Mutating a nanobody against a muconolactone isomerase domain protein

The target was a muconolactone isomerase domain-containing protein from Bacteroidota, possibly just one domain of it.

Target sequence: MNQFMVEILLPTYMSDALFAYLPQQQRVVNKLFKQGIICSYSFALNRSKIWIVFNCACKSDVADFVEQFPIAAYTDYTISELAFSEQLDYAISTMSLN

Starting nanobody: QVQLVESGGRLVQTGGSLRLSCAASGDTFSIIAMGWFRQAPGKEREFVAAIARKNSNTYYADSVAGRFTISRDNAKNTVALQMNSLKPEDTAIYYCAADVKLSRRYVLQYWGQGTQVTVSS

The site on the target comprised a strand and loop from L9 to S15, helical residues including D16, A20, Y21 and Q24, and a second stretch including E67, P70, A73, Y74 and D76. Numbering is sequential along each chain, with no antibody scheme. All structures and outcomes were computed, and none was confirmed by experiment. Each mutant was built on the running best, initially the starting nanobody, and compared with it.

1. The first mutant combined A52->I in CDR2 with K101->R in CDR3. A52 had grazed target A73, and K101 had formed a salt bridge with target D76. The pair was expected to enhance affinity and was kept. I52 packed against target Y21 and R101 hydrogen-bonded to the target backbone at A73 and Y74, although binder N55 lost its bond to target E67. The longer reach of either side chain may have helped.

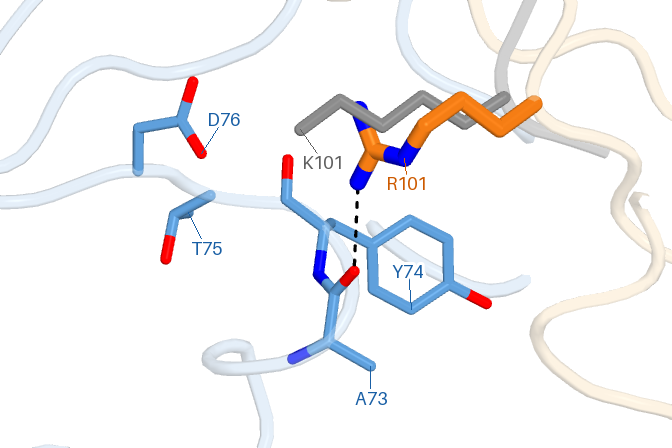
K101->R beside target A73, Y74 and D76, with the old side chain gray, the new one orange and target residues blue. Dashes in these pictures mark polar contacts in a single prediction; only those that persist from model to model count as bonds in the text.

2. K54->R and D99->G changed a CDR2 lysine paired with target E67 and a CDR3 aspartate hydrogen-bonded to target S15 and Y74. They were predicted to destabilize the complex greatly and were discarded. The nanobody could not be placed reliably. Losing the aspartate's bonds seemed a likelier cause than the conservative change at 54.

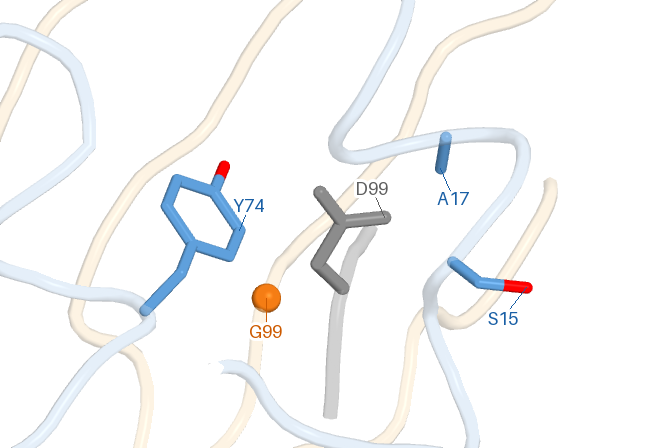
D99->G beside target S15, A17 and Y74.

3. Y59->N in CDR2 came with R104->P in CDR3. Y59 had lain against target Y21, Q24 and P70, and R104 had paired with target D76. Predicted affinity rose sharply, making this the running best. N59 packed against target Y21 and bonded to the backbone of target A20, while P104 gave up the salt bridge. The binder backbone at A50 and N57 now bonded to target Y21, and N57 also to target Q24, suggesting that removing the ring let CDR2 settle closer.

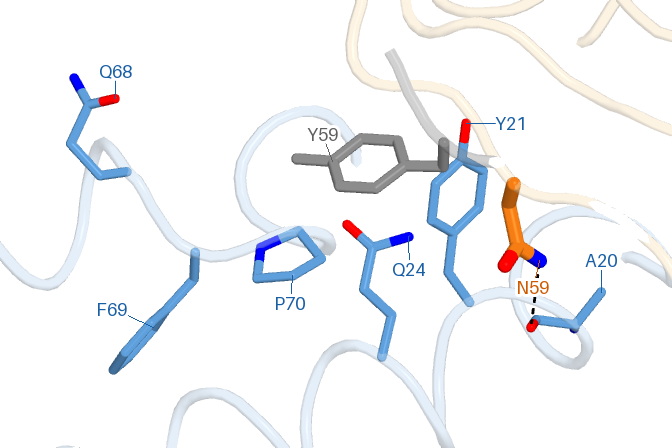
Y59->N among target A20, Y21, Q24 and P70.

4. S30->G, R53->F, T58->N and S103->G spanned all three CDRs. Only T58 had made steady contact, through its backbone to target Q24. The set was predicted to stabilize the complex and was carried forward. N58 kept that bond, and the others still made no lasting contact. Binder R105 gained packing against target L9, and binder Q109 engaged target S15 and D16, so the benefit may have come indirectly through loop shape.

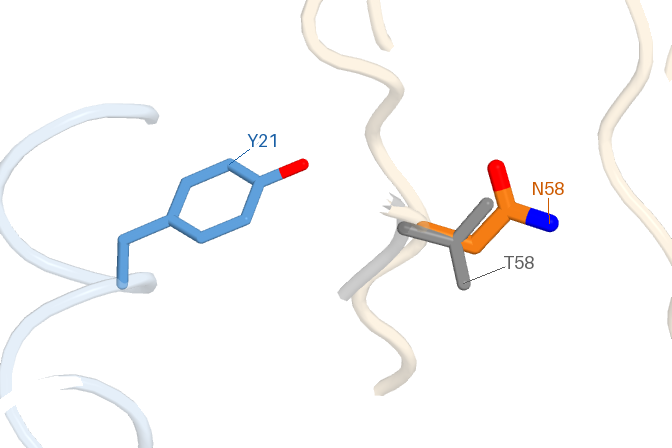
T58->N near target Y21.

5. D99->Q and R101->T both lay in CDR3. D99 had bonded to target S15 and Y74, while R101 by now held the target backbone at A73 and T75 and paired with target D76. This mutant was expected to reduce affinity severely and was dropped. No dependable binding geometry emerged. Glutamine may have been too long for the aspartate's place, or threonine too short to stand in for arginine.

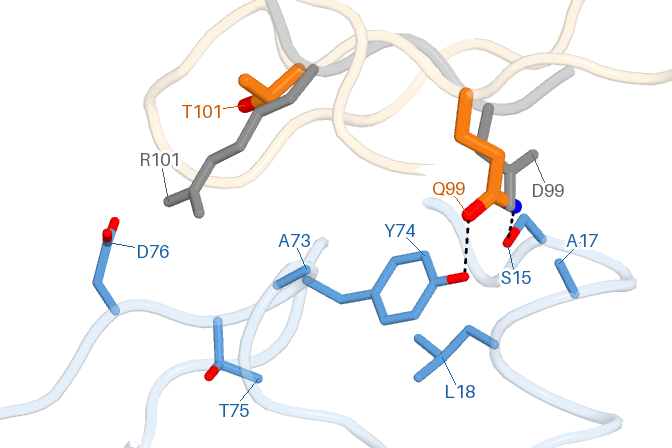
D99->Q and R101->T with target S15, A73, Y74, T75 and D76.

6. A33->G in CDR1 accompanied N57->T, N58->D and N59->S in CDR2. A33 had brushed target Y74, and the asparagines had collectively bonded to target A20, Y21 and Q24. The complex was predicted to be much less stable, and the running best stood. The CDR2 bonds involving backbone survived, but T57 lacked the side-chain bond to target Q24, and binder R101 lost its salt bridge. Either loss could have contributed.

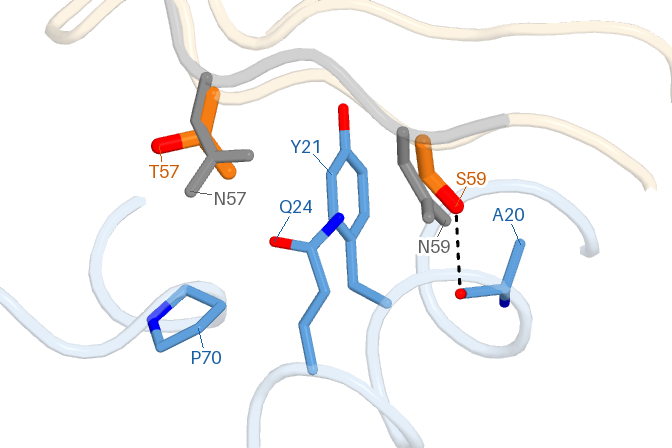
N57->T and N59->S with target A20, Y21, Q24 and P70.

7. I52->F and R101->N replaced the isoleucine resting against target Y21 and the arginine spanning target A73, T75 and D76. A large loss of affinity was expected, and neither was kept. With no trustworthy placement to inspect, crowding by phenylalanine and the loss of arginine's charge and reach were both plausible causes.

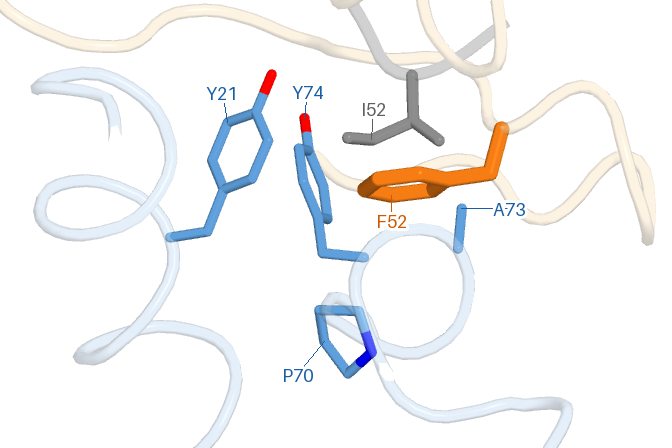
I52->F among target Y21, P70, A73 and Y74.

8. N59->Y and R101->K restored two starting residues. N59 had contacted target A20 and Y21, and R101 target A73, T75 and D76. The reversions were predicted to destabilize the complex strongly and were rejected. K101 kept the salt bridge and the bond to target T75 but lost target A73. Y59 packed against target Q24 and P70, while binder A50 and N57 lost their bonds to target Y21, as though the ring propped CDR2 away.

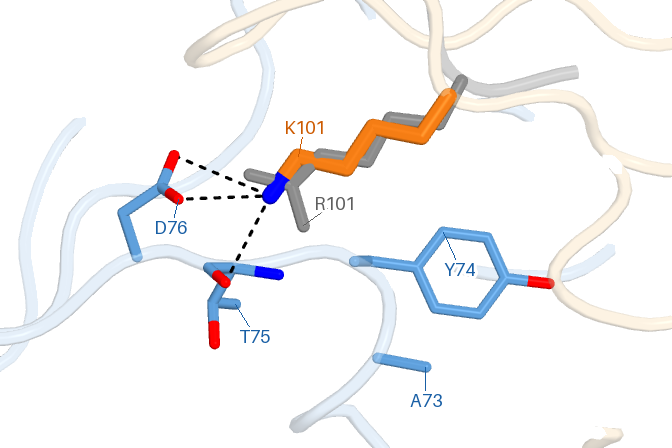
R101->K beside target A73, Y74, T75 and D76.

9. L102->R and Y106->E altered CDR3 residues that had no persistent contact with the target. The mutant was expected to enhance affinity and became the running best. Neither new side chain engaged the target steadily, so the contacts did not explain the gain.

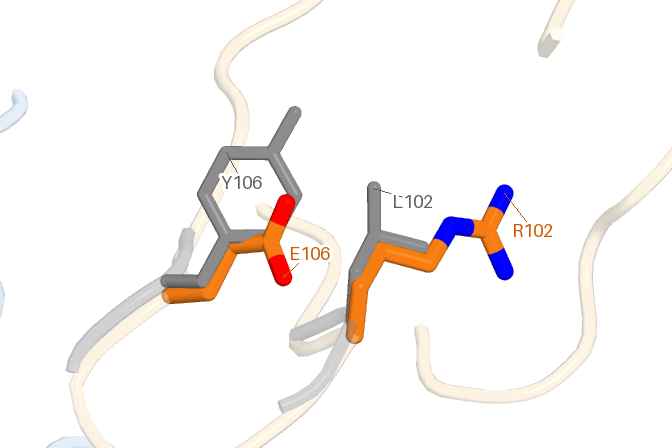
L102->R and Y106->E, with no target residue near enough to draw.

10. A50->S, I51->N and N59->Q in CDR2 were joined by R101->K. A50 and N59 had packed against target Y21, I51 had skimmed it, and R101 had held target A73, T75 and D76. Predicted affinity fell, and the set was dropped. S50 added a hydrogen bond to target Y21 and Q59 to target Q24, but K101 retained only its salt bridge, and binder I52 and Q109 lost bonds. Those losses may have outweighed the additions.

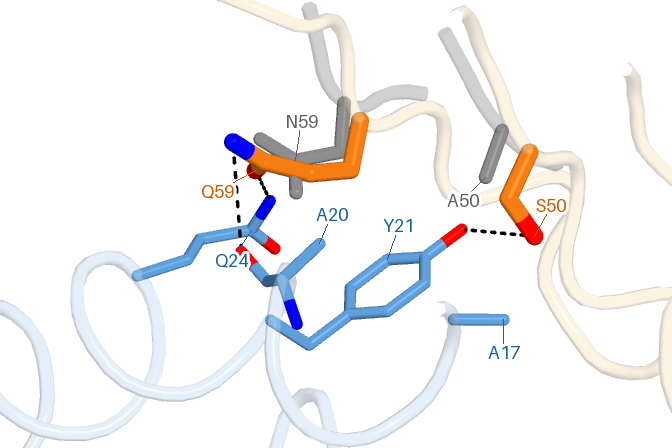
N59->Q and A50->S with target A17, A20, Y21 and Q24.

11. D99->N and V107->S changed CDR3 residues that had both packed against target Y74. D99 had also bonded to it and to target S15, and V107 had touched target P11. The pair was predicted to destabilize the complex severely and was not retained. The binding geometry became uncertain. Asparagine nearly matches aspartate in shape, so the charge may have mattered, though losing valine's nonpolar surface could equally have been responsible.

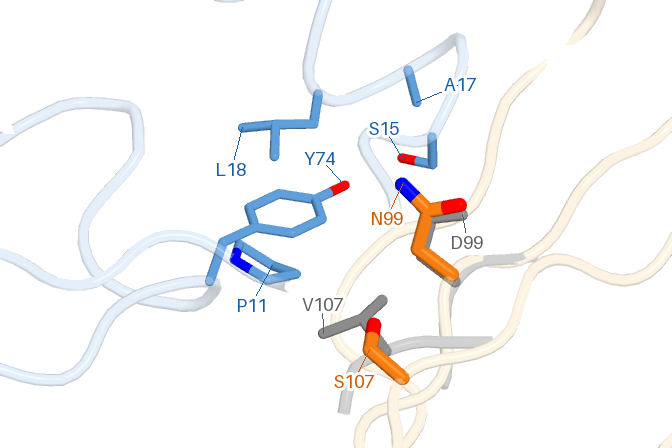
D99->N and V107->S, laid onto the earlier design's pose, near target P11, S15 and Y74.

12. A33->N was paired with N59->Y. A33 had only just reached target Y74, and N59 had engaged target A20 and Y21. Affinity was expected to drop steeply, leaving the running best unchanged. N33 hydrogen-bonded to target Y21 and Y74, yet the binder backbone at A50, I52 and N57 lost its bonds to target Y21. This resembled mutant 8 and pointed toward the tyrosine they shared.

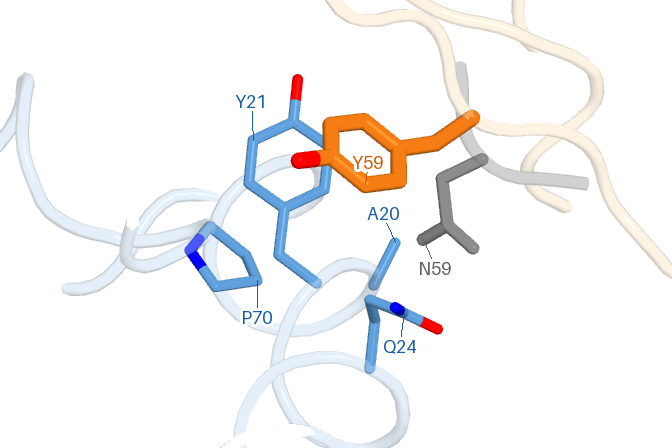
N59->Y among target A20, Y21, Q24 and P70.

13. I52->V, N57->R and N58->Q changed CDR2 residues bonded to target Y21 or Q24. With them came R105->K in CDR3, where arginine had lain along target L9 and T12 and bonded to the target backbone at L10 and T12. Together they were predicted to destabilize the complex greatly and were discarded. No reliable arrangement was found, so the effect could not be traced to a particular contact.

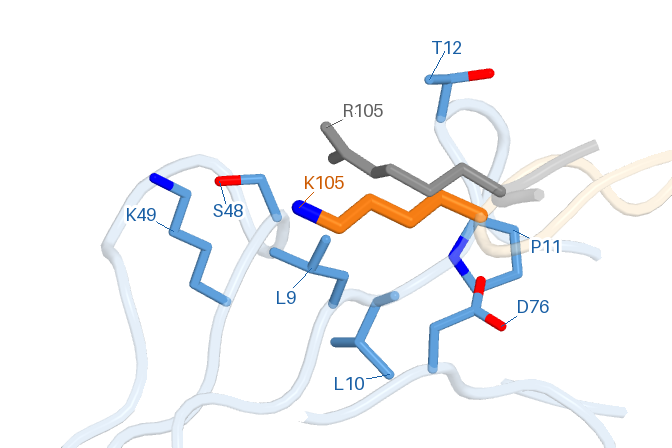
R105->K, laid onto the earlier design's pose, beside target L9, L10, P11 and T12.

14. N58->F and N59->F replaced asparagines that had bonded to target Q24 and A20, respectively. The mutant was expected to reduce affinity and was set aside. F58 made no steady contact, while F59 covered target Y21, Q24 and P70. The CDR2 backbone again lost its bonds to target Y21, suggesting that the ring's bulk disturbed them even without tyrosine's hydroxyl.

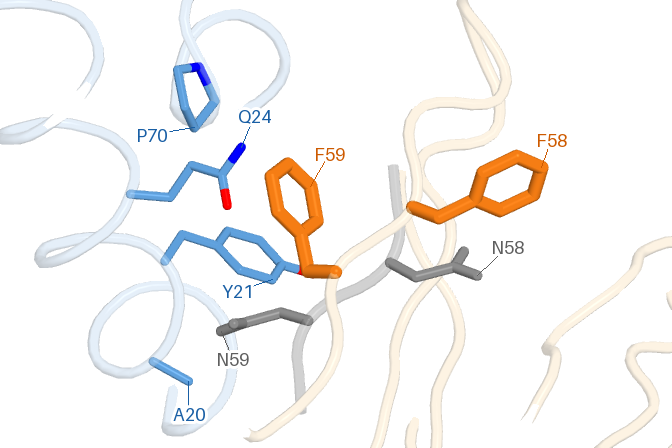
N59->F and N58->F with target A20, Y21, Q24 and P70.

15. N59->Y came with P104->R, L108->T and Q109->E in CDR3. N59 had contacted target A20 and Y21, P104 had grazed target D76, L108 had no steady partner, and Q109 had engaged target S15 and D16. The combination was predicted to destabilize the complex and was not kept. R104 regained its salt bridge with target D76, but the CDR2 backbone bonds to target Y21 disappeared. E109 also put a negative charge beside target D16, probably a further cost.

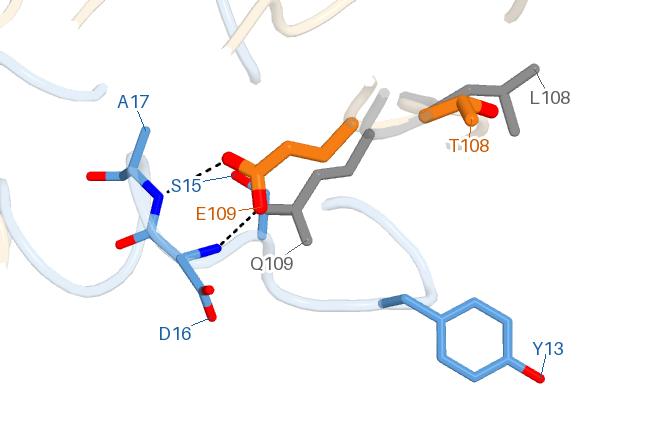
Q109->E and L108->T near target Y13, S15, D16 and A17.

16. N57->D and V107->I altered an asparagine bonded to target Y21 and Q24 and a valine resting against target P11 and Y74. They were expected to reduce affinity greatly and were dropped. I107 kept the valine's contacts, but D57 and neighbouring binder N58 lost their bonds to target Q24. A charged aspartate side chain cannot donate a hydrogen bond as an amide can, which may have unsettled this polar patch.

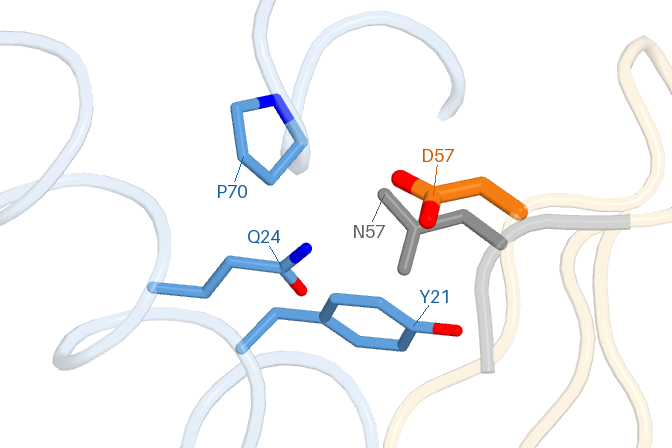
N57->D beside target Y21, Q24 and P70.

17. A33->L and N57->S changed the alanine at the edge of target Y74 and the asparagine bonded to target Y21 and Q24. The prediction was a less stable complex, so the running best remained. L33 packed against target A17, Y21 and Y74, but S57 made no bond to target Q24, and binder I52, R101 and Q109 lost hydrogen bonds. Serine was perhaps too short, or leucine may have shifted the surrounding interface.

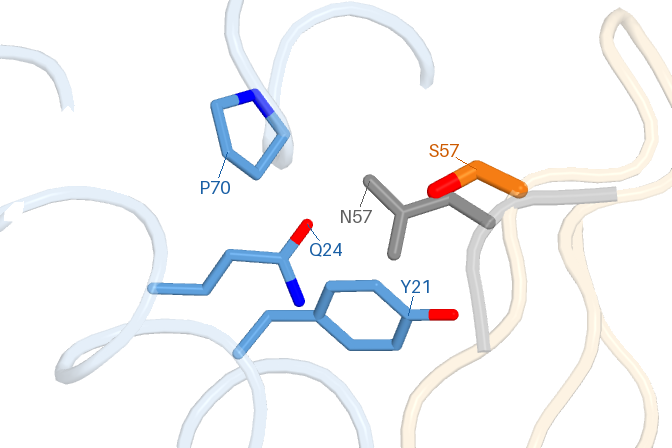
N57->S beside target Y21, Q24 and P70.

18. N58->T and N59->Y returned adjacent CDR2 positions to their starting residues. N58 had bonded through its backbone to target Q24, and N59 had contacted target A20 and Y21. The reversions were expected to reduce affinity and were rejected. T58 had no steady contact, Y59 lay against target Y21, Q24 and P70, and the CDR2 backbone bonds to target Y21 vanished. New packing by binder F47 and W111 apparently did not compensate.

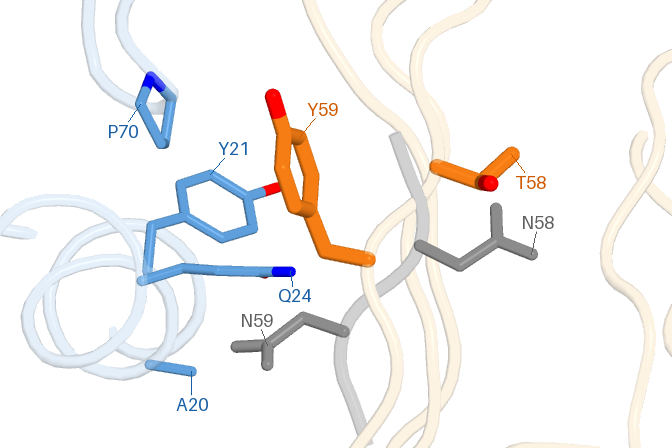
N59->Y and N58->T with target A20, Y21, Q24 and P70.

19. I32->N and A33->K both lay in CDR1, where I32 had packed against target A73 and Y74 and A33 had brushed the same tyrosine. The pair was predicted to destabilize the complex strongly and was discarded. The nanobody could not be positioned with confidence. Polar and charged side chains may have been poorly suited to this largely nonpolar patch.

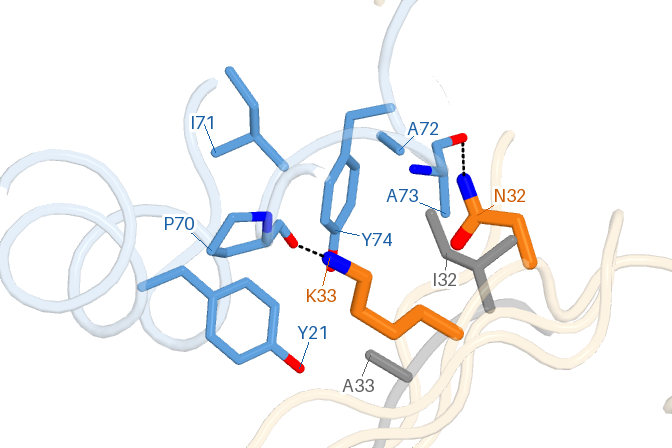
A33->K and I32->N near target Y21, P70, A73 and Y74.

The overall best was mutant 9, with a confidently modelled interface and much higher expected affinity than the start. It carried S30->G, A52->I, R53->F, T58->N, Y59->N, K101->R, L102->R, S103->G, R104->P and Y106->E.

Final sequence: QVQLVESGGRLVQTGGSLRLSCAASGDTFGIIAMGWFRQAPGKEREFVAAIIFKNSNNNYADSVAGRFTISRDNAKNTVALQMNSLKPEDTAIYYCAADVRRGPREVLQYWGQGTQVTVSS

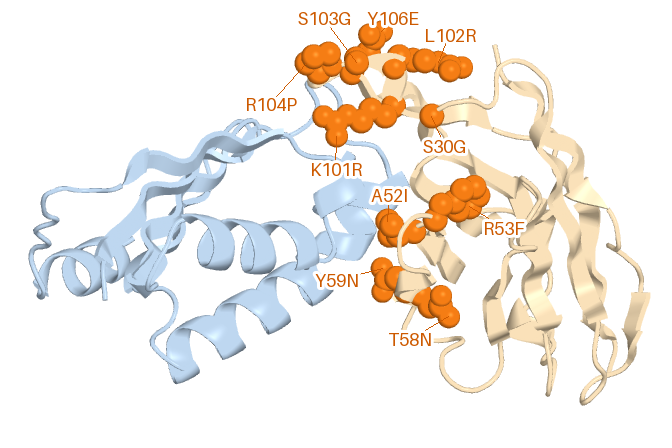
The final complex, with the target pale blue, the binder pale orange and side chains that differ from the start as orange spheres.

Because mutations always came in groups, preferences at single positions remained inferences. The predictions favored a CDR2 whose backbone at 50, 52 and 57 could hydrogen-bond to target Y21, with alanine at 50 and isoleucine at 52 packing against the ring. They also favored compact, neutral amides at binder 57 and 59, bonded to target Q24 and A20. Around target Y74, they favored nonpolar binder I32 and V107, a small alanine at 33 and an aspartate at 99. Arginines at binder 101 and 105 reached the target backbone, with R101 also pairing with target D76, while neutral Q109 suited target D16. Framework F37 and F47, never varied, packed against the target's helical D16, A17 and A20.

The predictions disfavored every mutant that put an aromatic ring back at binder 59 or replaced A33, N57, D99 or R101. Added contacts at 33 or 50 did not rescue mutants that lost bonds elsewhere. Above all, they favored preserving the hydrogen bonds around target Y21, Q24 and Y74 over adding bulk beside them.